# Shaping a minibinder against a Stentor cystatin domain

A tyrosine, set just after a proline in a helical stretch, is the landmark of this site on a cystatin domain-containing protein from Stentor coeruleus. The binder is a 91-residue miniprotein. Every structure and binding outcome here is computed, and nothing has been measured.

Target sequence: MKAGGFNAAQAATGEVQNIIEQVRNAVADQIGNVGEYRAHSFQRQVVAGTNYKVKVHIFGDQYIHIKVFVPLPYTQQPPQLSTCETGKTESDPIN

Starting binder: GGERLPVKVDKKLLYALLKEADLIDTREDAKILIKPIFDWMYKEAKKSPESRKILKKKYDEMMRRVEKAKSVKEFRELFEEFINWLIENVQ

Backbone model:
Amino acid sequence: MKAGGFNAAQAATGEVQNIIEQVRNAVADQIGNVGEYRAHSFQRQVVAGTNYKVKVHIFGDQYIHIKVFVPLPYTQQPPQLSTCETGKTESDPIN
Amino acid sequence: GGERLPVKVDKKLLYALLKEADLIDTREDAKILIKPIFDWMYKEAKKSPESRKILKKKYDEMMRRVEKAKSVKEFRELFEEFINWLIENVQ
């Protein structure tokens, strides 16, 4: 069965912030400790679980784009960092 | 009545799946979420051909109904119906 498409970008929610907190250490392992680490906006895709592409504010005018896979609850597996892209601005589209 | 499937499952995991209905915005979302839950149950039922037949019949019914449904509300309700059916029928 084919995966669904990513939805249009949406403003971040508390739920999305909670998801990215669970991969904060993985992000820090890749890019060093981050300051603010606040979800700004996201897109999501249902894929036997859910993929999230999240624009995250770090500090100042600096953002990153991360992709996080959230497995279905019955797997009892935590969210997993898939990719982390640095050097983004607020206006860079999530891709 | 309810234990038609001699498959042991932590029902808390099934109850947690009910909230996944909120992620369903399209017919395809419902199909994509129902399939892996069926696969999980099918795997758990590997020692019971009878349970596998019952599971497959229910899965096929749910997929047919998802194909005929016309609204997001219906997609979500069908998903919840499948999960509730599992809750009522597993051990």

The binder's first helix lies against that tyrosine, Tyr74, and its target neighbours Leu72 and Pro73. The second helix runs past the target's N-terminus and its Val46 to Ala48 stretch. Each round makes one or more replacements in the running best and is compared with it.

## Round 1: L23H

Does predicted binding go up, down or stay flat with L23H? Up. Leu23, in the binder's first helix, rests against the target's Arg44. Histidine keeps that contact and also reaches the target's Thr50, with a hydrogen bond that leucine's side chain cannot make. A polar ring seems to suit these polar strand residues, even though binder Glu20 loses touch with target Pro73. L23H is carried forward.

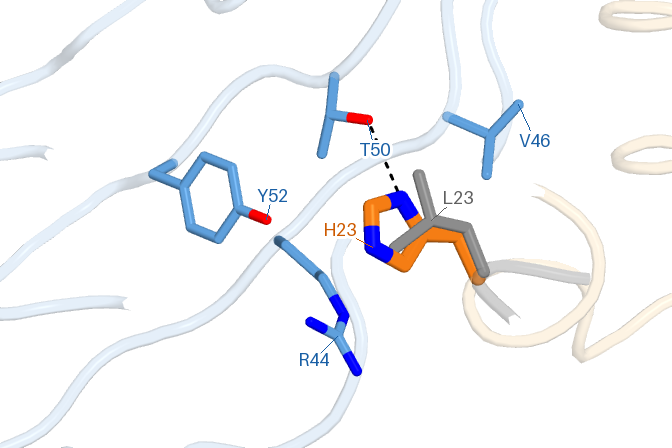
L23H beside target Arg44, Val46, Thr50 and Tyr52, with the old side chain gray, the new one orange and target residues blue. These views use one predicted model apiece and draw its polar contacts as dashes; the discussion ignores those that don't recur across predictions.

## Round 2: P36L

Is P36L predicted to enhance binding? No, it reduces it sharply. Pro36, in the binder's second helix, nestles against target Ala48 and Leu72 and makes a backbone hydrogen bond to Tyr74. Leucine keeps the packing but not the bond, and contacts shift elsewhere, with binder His23 no longer packed against target Thr50. The larger side chain may be a poor fit. Proline stays.

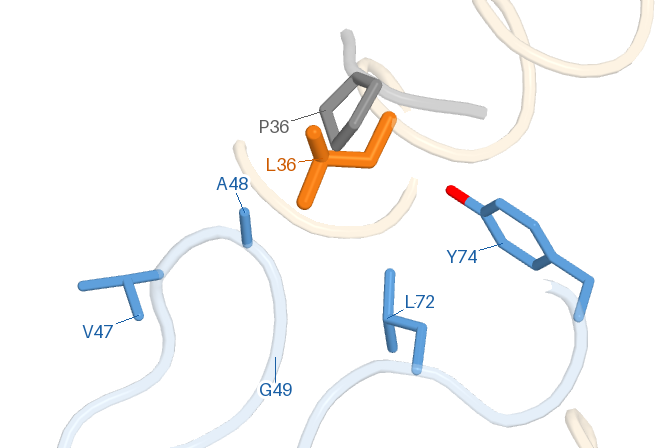
P36L with target Ala48, Leu72 and Tyr74.

## Round 3: D22L/I32L/P36L

Is D22L/I32L/P36L likely to harm predicted binding? Yes, likely harmful. In the binder's first helix, Leu22 gains a backbone hydrogen bond to target Arg44. In the second, Leu32 trades target Lys2 for Met1, while Leu36 retains proline's contacts, including the bond to Tyr74. Binder His23 again loses its packing on target Thr50. The blame cannot be divided, and the set is dropped.

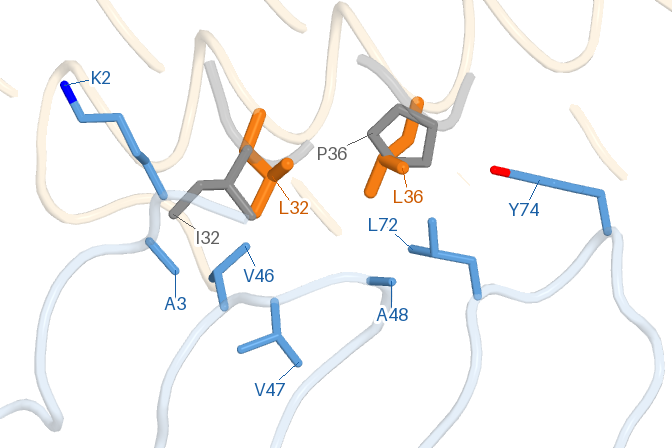
I32L and P36L with target Ala3, Val46, Val47, Ala48 and Tyr74.

## Round 4: L13M/E28Y/I32F

Is predicted binding lost with L13M/E28Y/I32F? Yes, it declines steeply, and the model cannot place the binder reliably. Beforehand, binder Leu13 touches target Tyr74 and Gln76, Glu28 grazes Lys2, and Ile32 fits among Lys2, Ala3, Val46 and Val47. An aromatic ring could crowd that last spot, but no replacement is tested alone. None is kept.

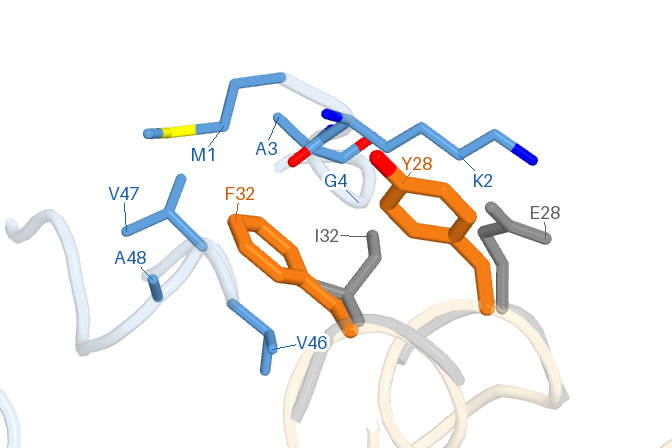
I32F and E28Y laid onto the earlier design's pose, near target Met1, Lys2, Ala3, Val46 and Val47.

## Round 5: D29E

Would D29E make a stronger or a weaker candidate? Weaker, the prediction suggests. Both acids sit against target Val46 from the binder's second helix. Elsewhere, binder Ile32 lets go of target Lys2 and Glu20 regains Pro73. With the charge unchanged, the extra length may be the trouble, though the contacts hardly show why. Aspartate stays.

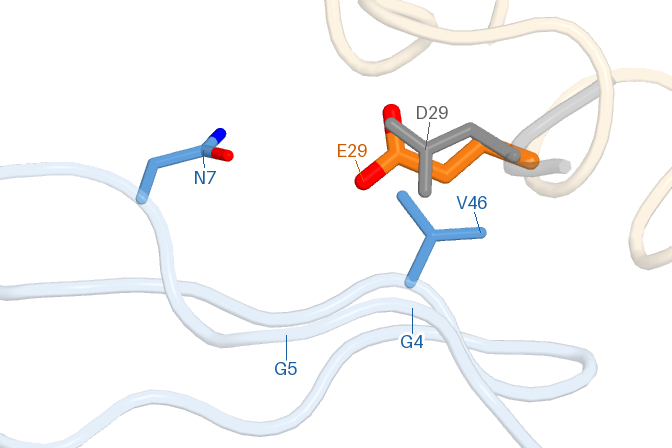
D29E with target Gly4, Gly5, Asn7 and Val46.

## Round 6: L13I/L17I/D25N

What does L13I/L17I/D25N do to predicted binding? Nothing notable; it holds steady. In the binder's first helix, position 13 swaps target Gln76 for Pro73 while staying on Tyr74, and Ile17 covers Pro73 and Tyr74 as leucine does. Loop residue 25 only brushes target Asn7 either way. These conservative replacements seem tolerated together, but the running best is unchanged.

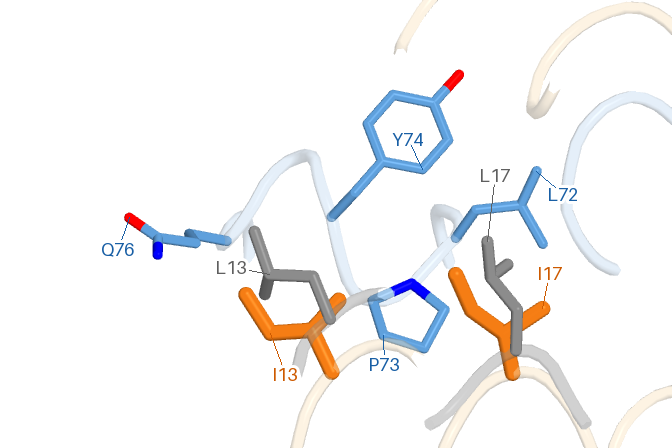
L13I and L17I with target Leu72, Pro73, Tyr74 and Gln76.

## Round 7: D29E/I32R/P36E

Is modelled binding up, down or flat with D29E/I32R/P36E? Far down, with no dependable pose. The original binder residues lie along a largely nonpolar strip of the target, including Val46, Val47, Ala48 and Leu72. Long, charged side chains are plausibly costly to bury there, and D29E is already unfavorable alone. The set is discarded.

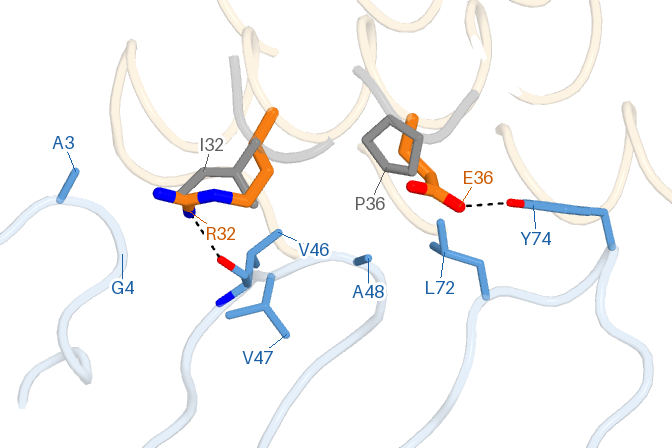
I32R and P36E with target Ala3, Val46, Val47, Ala48 and Leu72.

## Round 8: P36K

Does P36K enhance predicted binding? No, it greatly reduces it, leaving the binder's placement uncertain. Compact Pro36 gives way to a long, charged chain beside target Ala48 and Leu72. Taken with the leucine result, this suggests limited room, whatever the charge. Proline is retained.

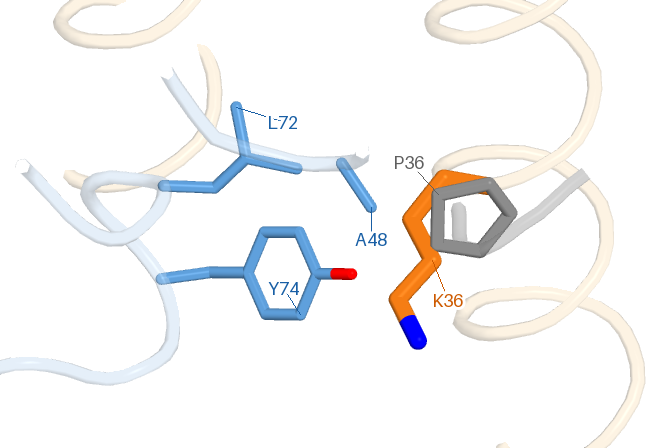
P36K with target Ala48, Leu72 and Tyr74.

## Round 9: L17H

Is L17H expected to harm binding? No, it is likely beneficial. Binder Leu17 lies on target Pro73 and Tyr74. Histidine holds both, adds Leu72 and forms a hydrogen bond to the Tyr74 backbone. Binder Leu13 also picks up Pro73, while Pro36 gives up its bond to Tyr74. The ring's ability to pack and hydrogen-bond at once probably explains the gain. L17H joins the running best.

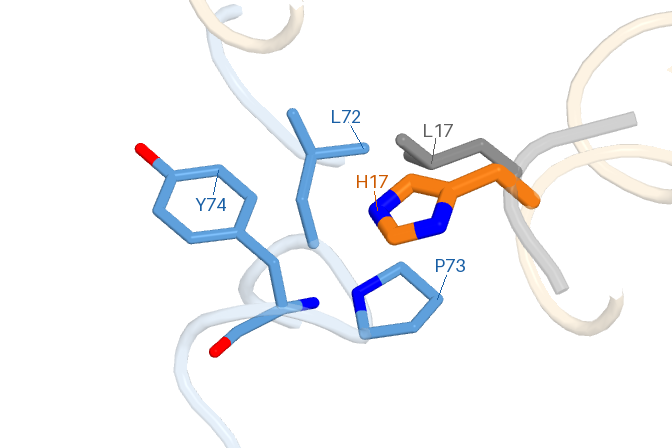
L17H with target Leu72, Pro73 and Tyr74.

## Round 10: H17G/H23E/P36L

Does the model lose binding with H17G/H23E/P36L? Yes, it falls heavily, and no trustworthy complex emerges. Glycine strips away the binder's ring beside target Tyr74. Glutamate displaces His23, which by now hydrogen-bonds to target Arg44, Thr50 and Tyr52. Leu36 is already unfavorable alone, so the separate cost of losing either histidine is unknown. Nothing is kept.

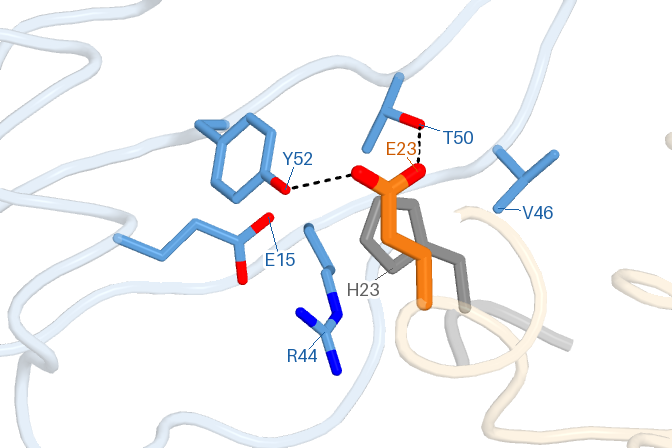
H23E with target Glu15, Arg44, Thr50 and Tyr52.

## Round 11: H17D

Would H17D be a stronger or a weaker candidate? Much weaker, by prediction. Aspartate still touches target Tyr74 and bonds to its backbone, but loses Leu72 and Pro73. Binder Leu13 also leaves Pro73, and Ile32 leaves Lys2. The hydrogen bond alone appears insufficient: this nonpolar patch seems to need covering, which a short, charged group does poorly. Histidine stays.

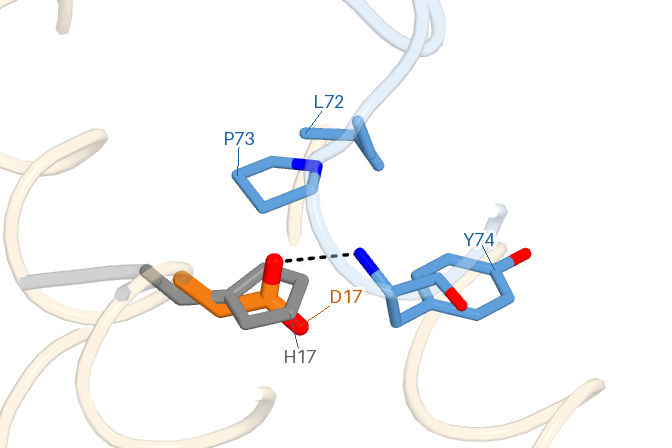
H17D with target Leu72, Pro73 and Tyr74.

## Round 12: I37H

What does I37H do to modelled binding? It weakens it. Ile37, in the binder's second helix, only skims target Leu72, whereas histidine presses against it. Meanwhile binder Ile32 loses target Lys2 and Ala3, and Leu13 loses Pro73. The new contact may come at the cost of how both helices sit. I37H is dropped.

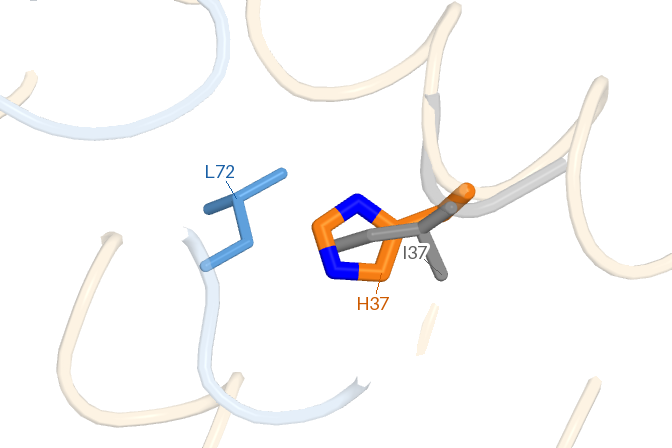
I37H with target Leu72.

## Round 13: D25E/T26R/K31L

Does D25E/T26R/K31L send predicted binding up, down or nowhere? Up. In the binder's loop, position 25 loses its hydrogen bond to target Asn7, and Arg26 just reaches Gly4, Gly5 and Asn7. In the second helix, Leu31 meets target Met1, where lysine has no lasting contact. Binder Ile32 shifts from target Lys2 to Met1, and His23 loses its packing on Thr50. Nonpolar cover for Met1 may help, but the credit belongs to the set, which is carried forward.

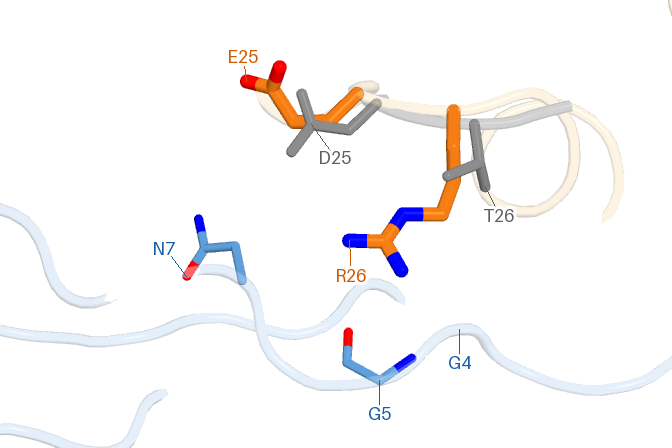
T26R and D25E with target Gly4, Gly5 and Asn7.

## Round 14: G2N/E28M/P36A

Is G2N/E28M/P36A predicted to enhance binding? Yes, it is. Binder position 2 stays clear of the target. Met28 settles against target Met1, where glutamate only grazes Lys2, and small Ala36 keeps Ala48 while releasing Leu72. Binder Arg26 now lies on target Gly4 and hydrogen-bonds to the Gly5 backbone, although Leu13 leaves Pro73. A closer grip on the target's N-terminus is a plausible cause, but no replacement is isolated. All are kept.

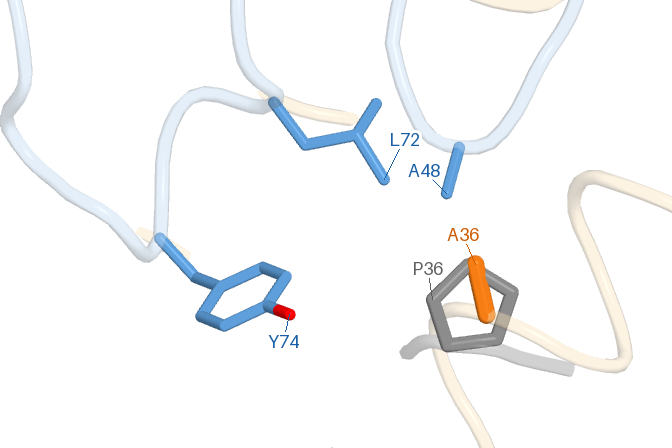
P36A with target Ala48, Leu72 and Tyr74.

## Round 15: L13M/R26T/I32G

Is L13M/R26T/I32G likely to harm predicted binding? Yes, severely. Binder Met13 adds target Pro73 to its contacts with Tyr74 and Gln76. Thr26, however, loses arginine's packing on Gly4 and its bonds to Gly5 and Asn7. Gly32 abandons target Met1, Ala3, Val46 and Val47, and may also loosen its own helix. These losses probably outweigh the added contact, in unknown shares. The set is rejected.

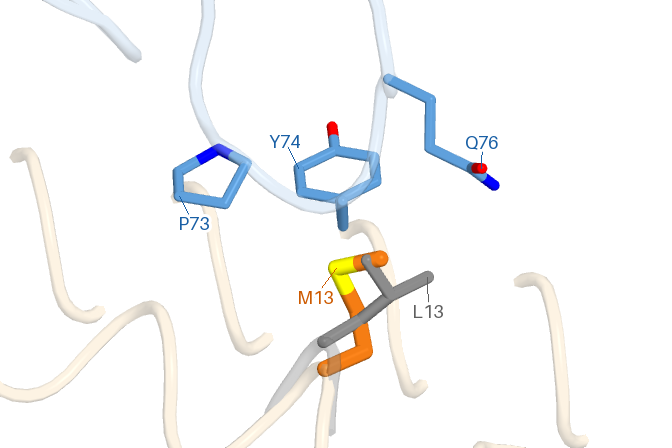
L13M with target Pro73, Tyr74 and Gln76.

## Round 16: L13S

Is predicted binding lost with L13S? No, it is preserved. Binder Leu13 leans on target Tyr74 and Gln76, while serine scarcely reaches Tyr74. That packing appears to contribute little, so a visible contact need not be an important one. With no gain, leucine stays.

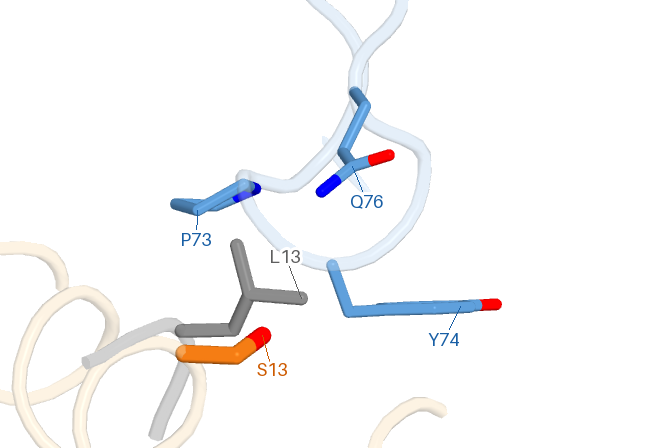
L13S with target Pro73, Tyr74 and Gln76.

## Round 17: D29I

Would D29I make a stronger or a weaker candidate? Far weaker, it seems, as the model finds no convincing arrangement. Binder Asp29 rests on target Val46, so isoleucine might look a natural partner. Since glutamate also fares worse, the position may need aspartate's short, polar shape, though the contacts do not settle this. Aspartate remains.

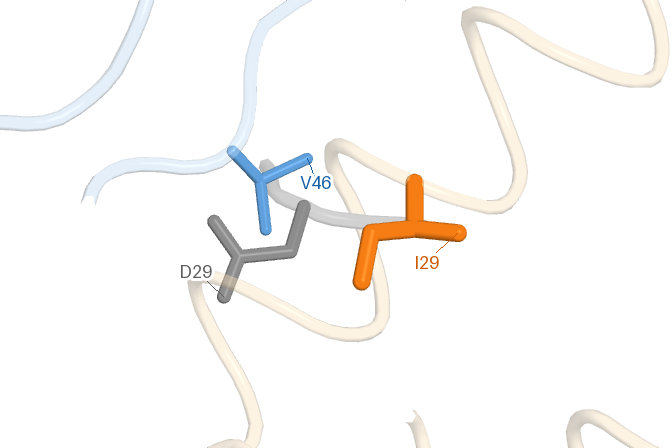
D29I laid onto the earlier design's pose, beside target Val46.

## The overall best design

The best design comes from round 14 and carries G2N/L17H/L23H/D25E/T26R/E28M/K31L/P36A. Its predicted binding is far better than the start's, and its interface is modelled with confidence.

Final binder: GNERLPVKVDKKLLYAHLKEADHIERRMDALILIKAIFDWMYKEAKKSPESRKILKKKYDEMMRRVEKAKSVKEFRELFEEFINWLIENVQ

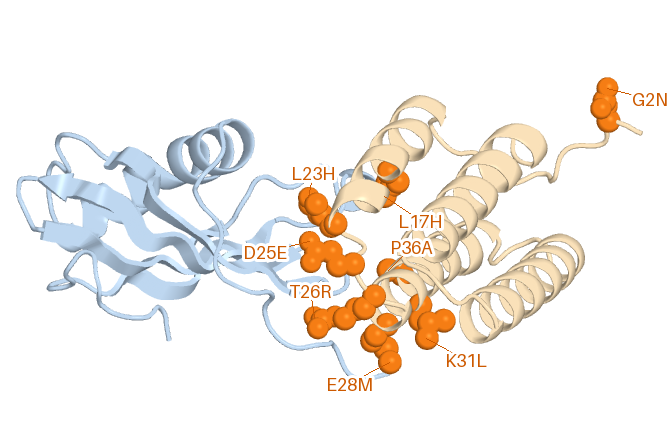
The whole final complex, with the target pale blue, the binder pale orange and the side chains that differ from the start as orange spheres.

## What this target wants

The predictions favor histidine at binder positions 17 and 23, each supported by a single replacement. His17 covers target Leu72, Pro73 and Tyr74 while bonding to the Tyr74 backbone, and His23 hydrogen-bonds to target Arg44 and Thr50. Binder Ala16, Glu20 and Trp40 also line the patch around Tyr74 but are never varied, and position 13 tolerates serine.

Along the binder's second helix, the predictions favor a short aspartate at 29, an aliphatic Ile32 among target Met1, Ala3, Val46 and Val47, and a small proline or alanine at 36 against Ala48. The best design also surrounds target Met1 with nonpolar Met28 and Leu31, and uses Glu25 and Arg26 to hydrogen-bond with target Asn7, with Arg26 also bonding to the Gly5 backbone. Evidence for Ile32, Ala36 and these additions comes only from combined replacements.

The predictions argue against large side chains at binder position 36, aspartate at 17, glutamate or isoleucine at 29, and histidine at 37. Sets that make position 32 aromatic, charged or glycine also fare badly.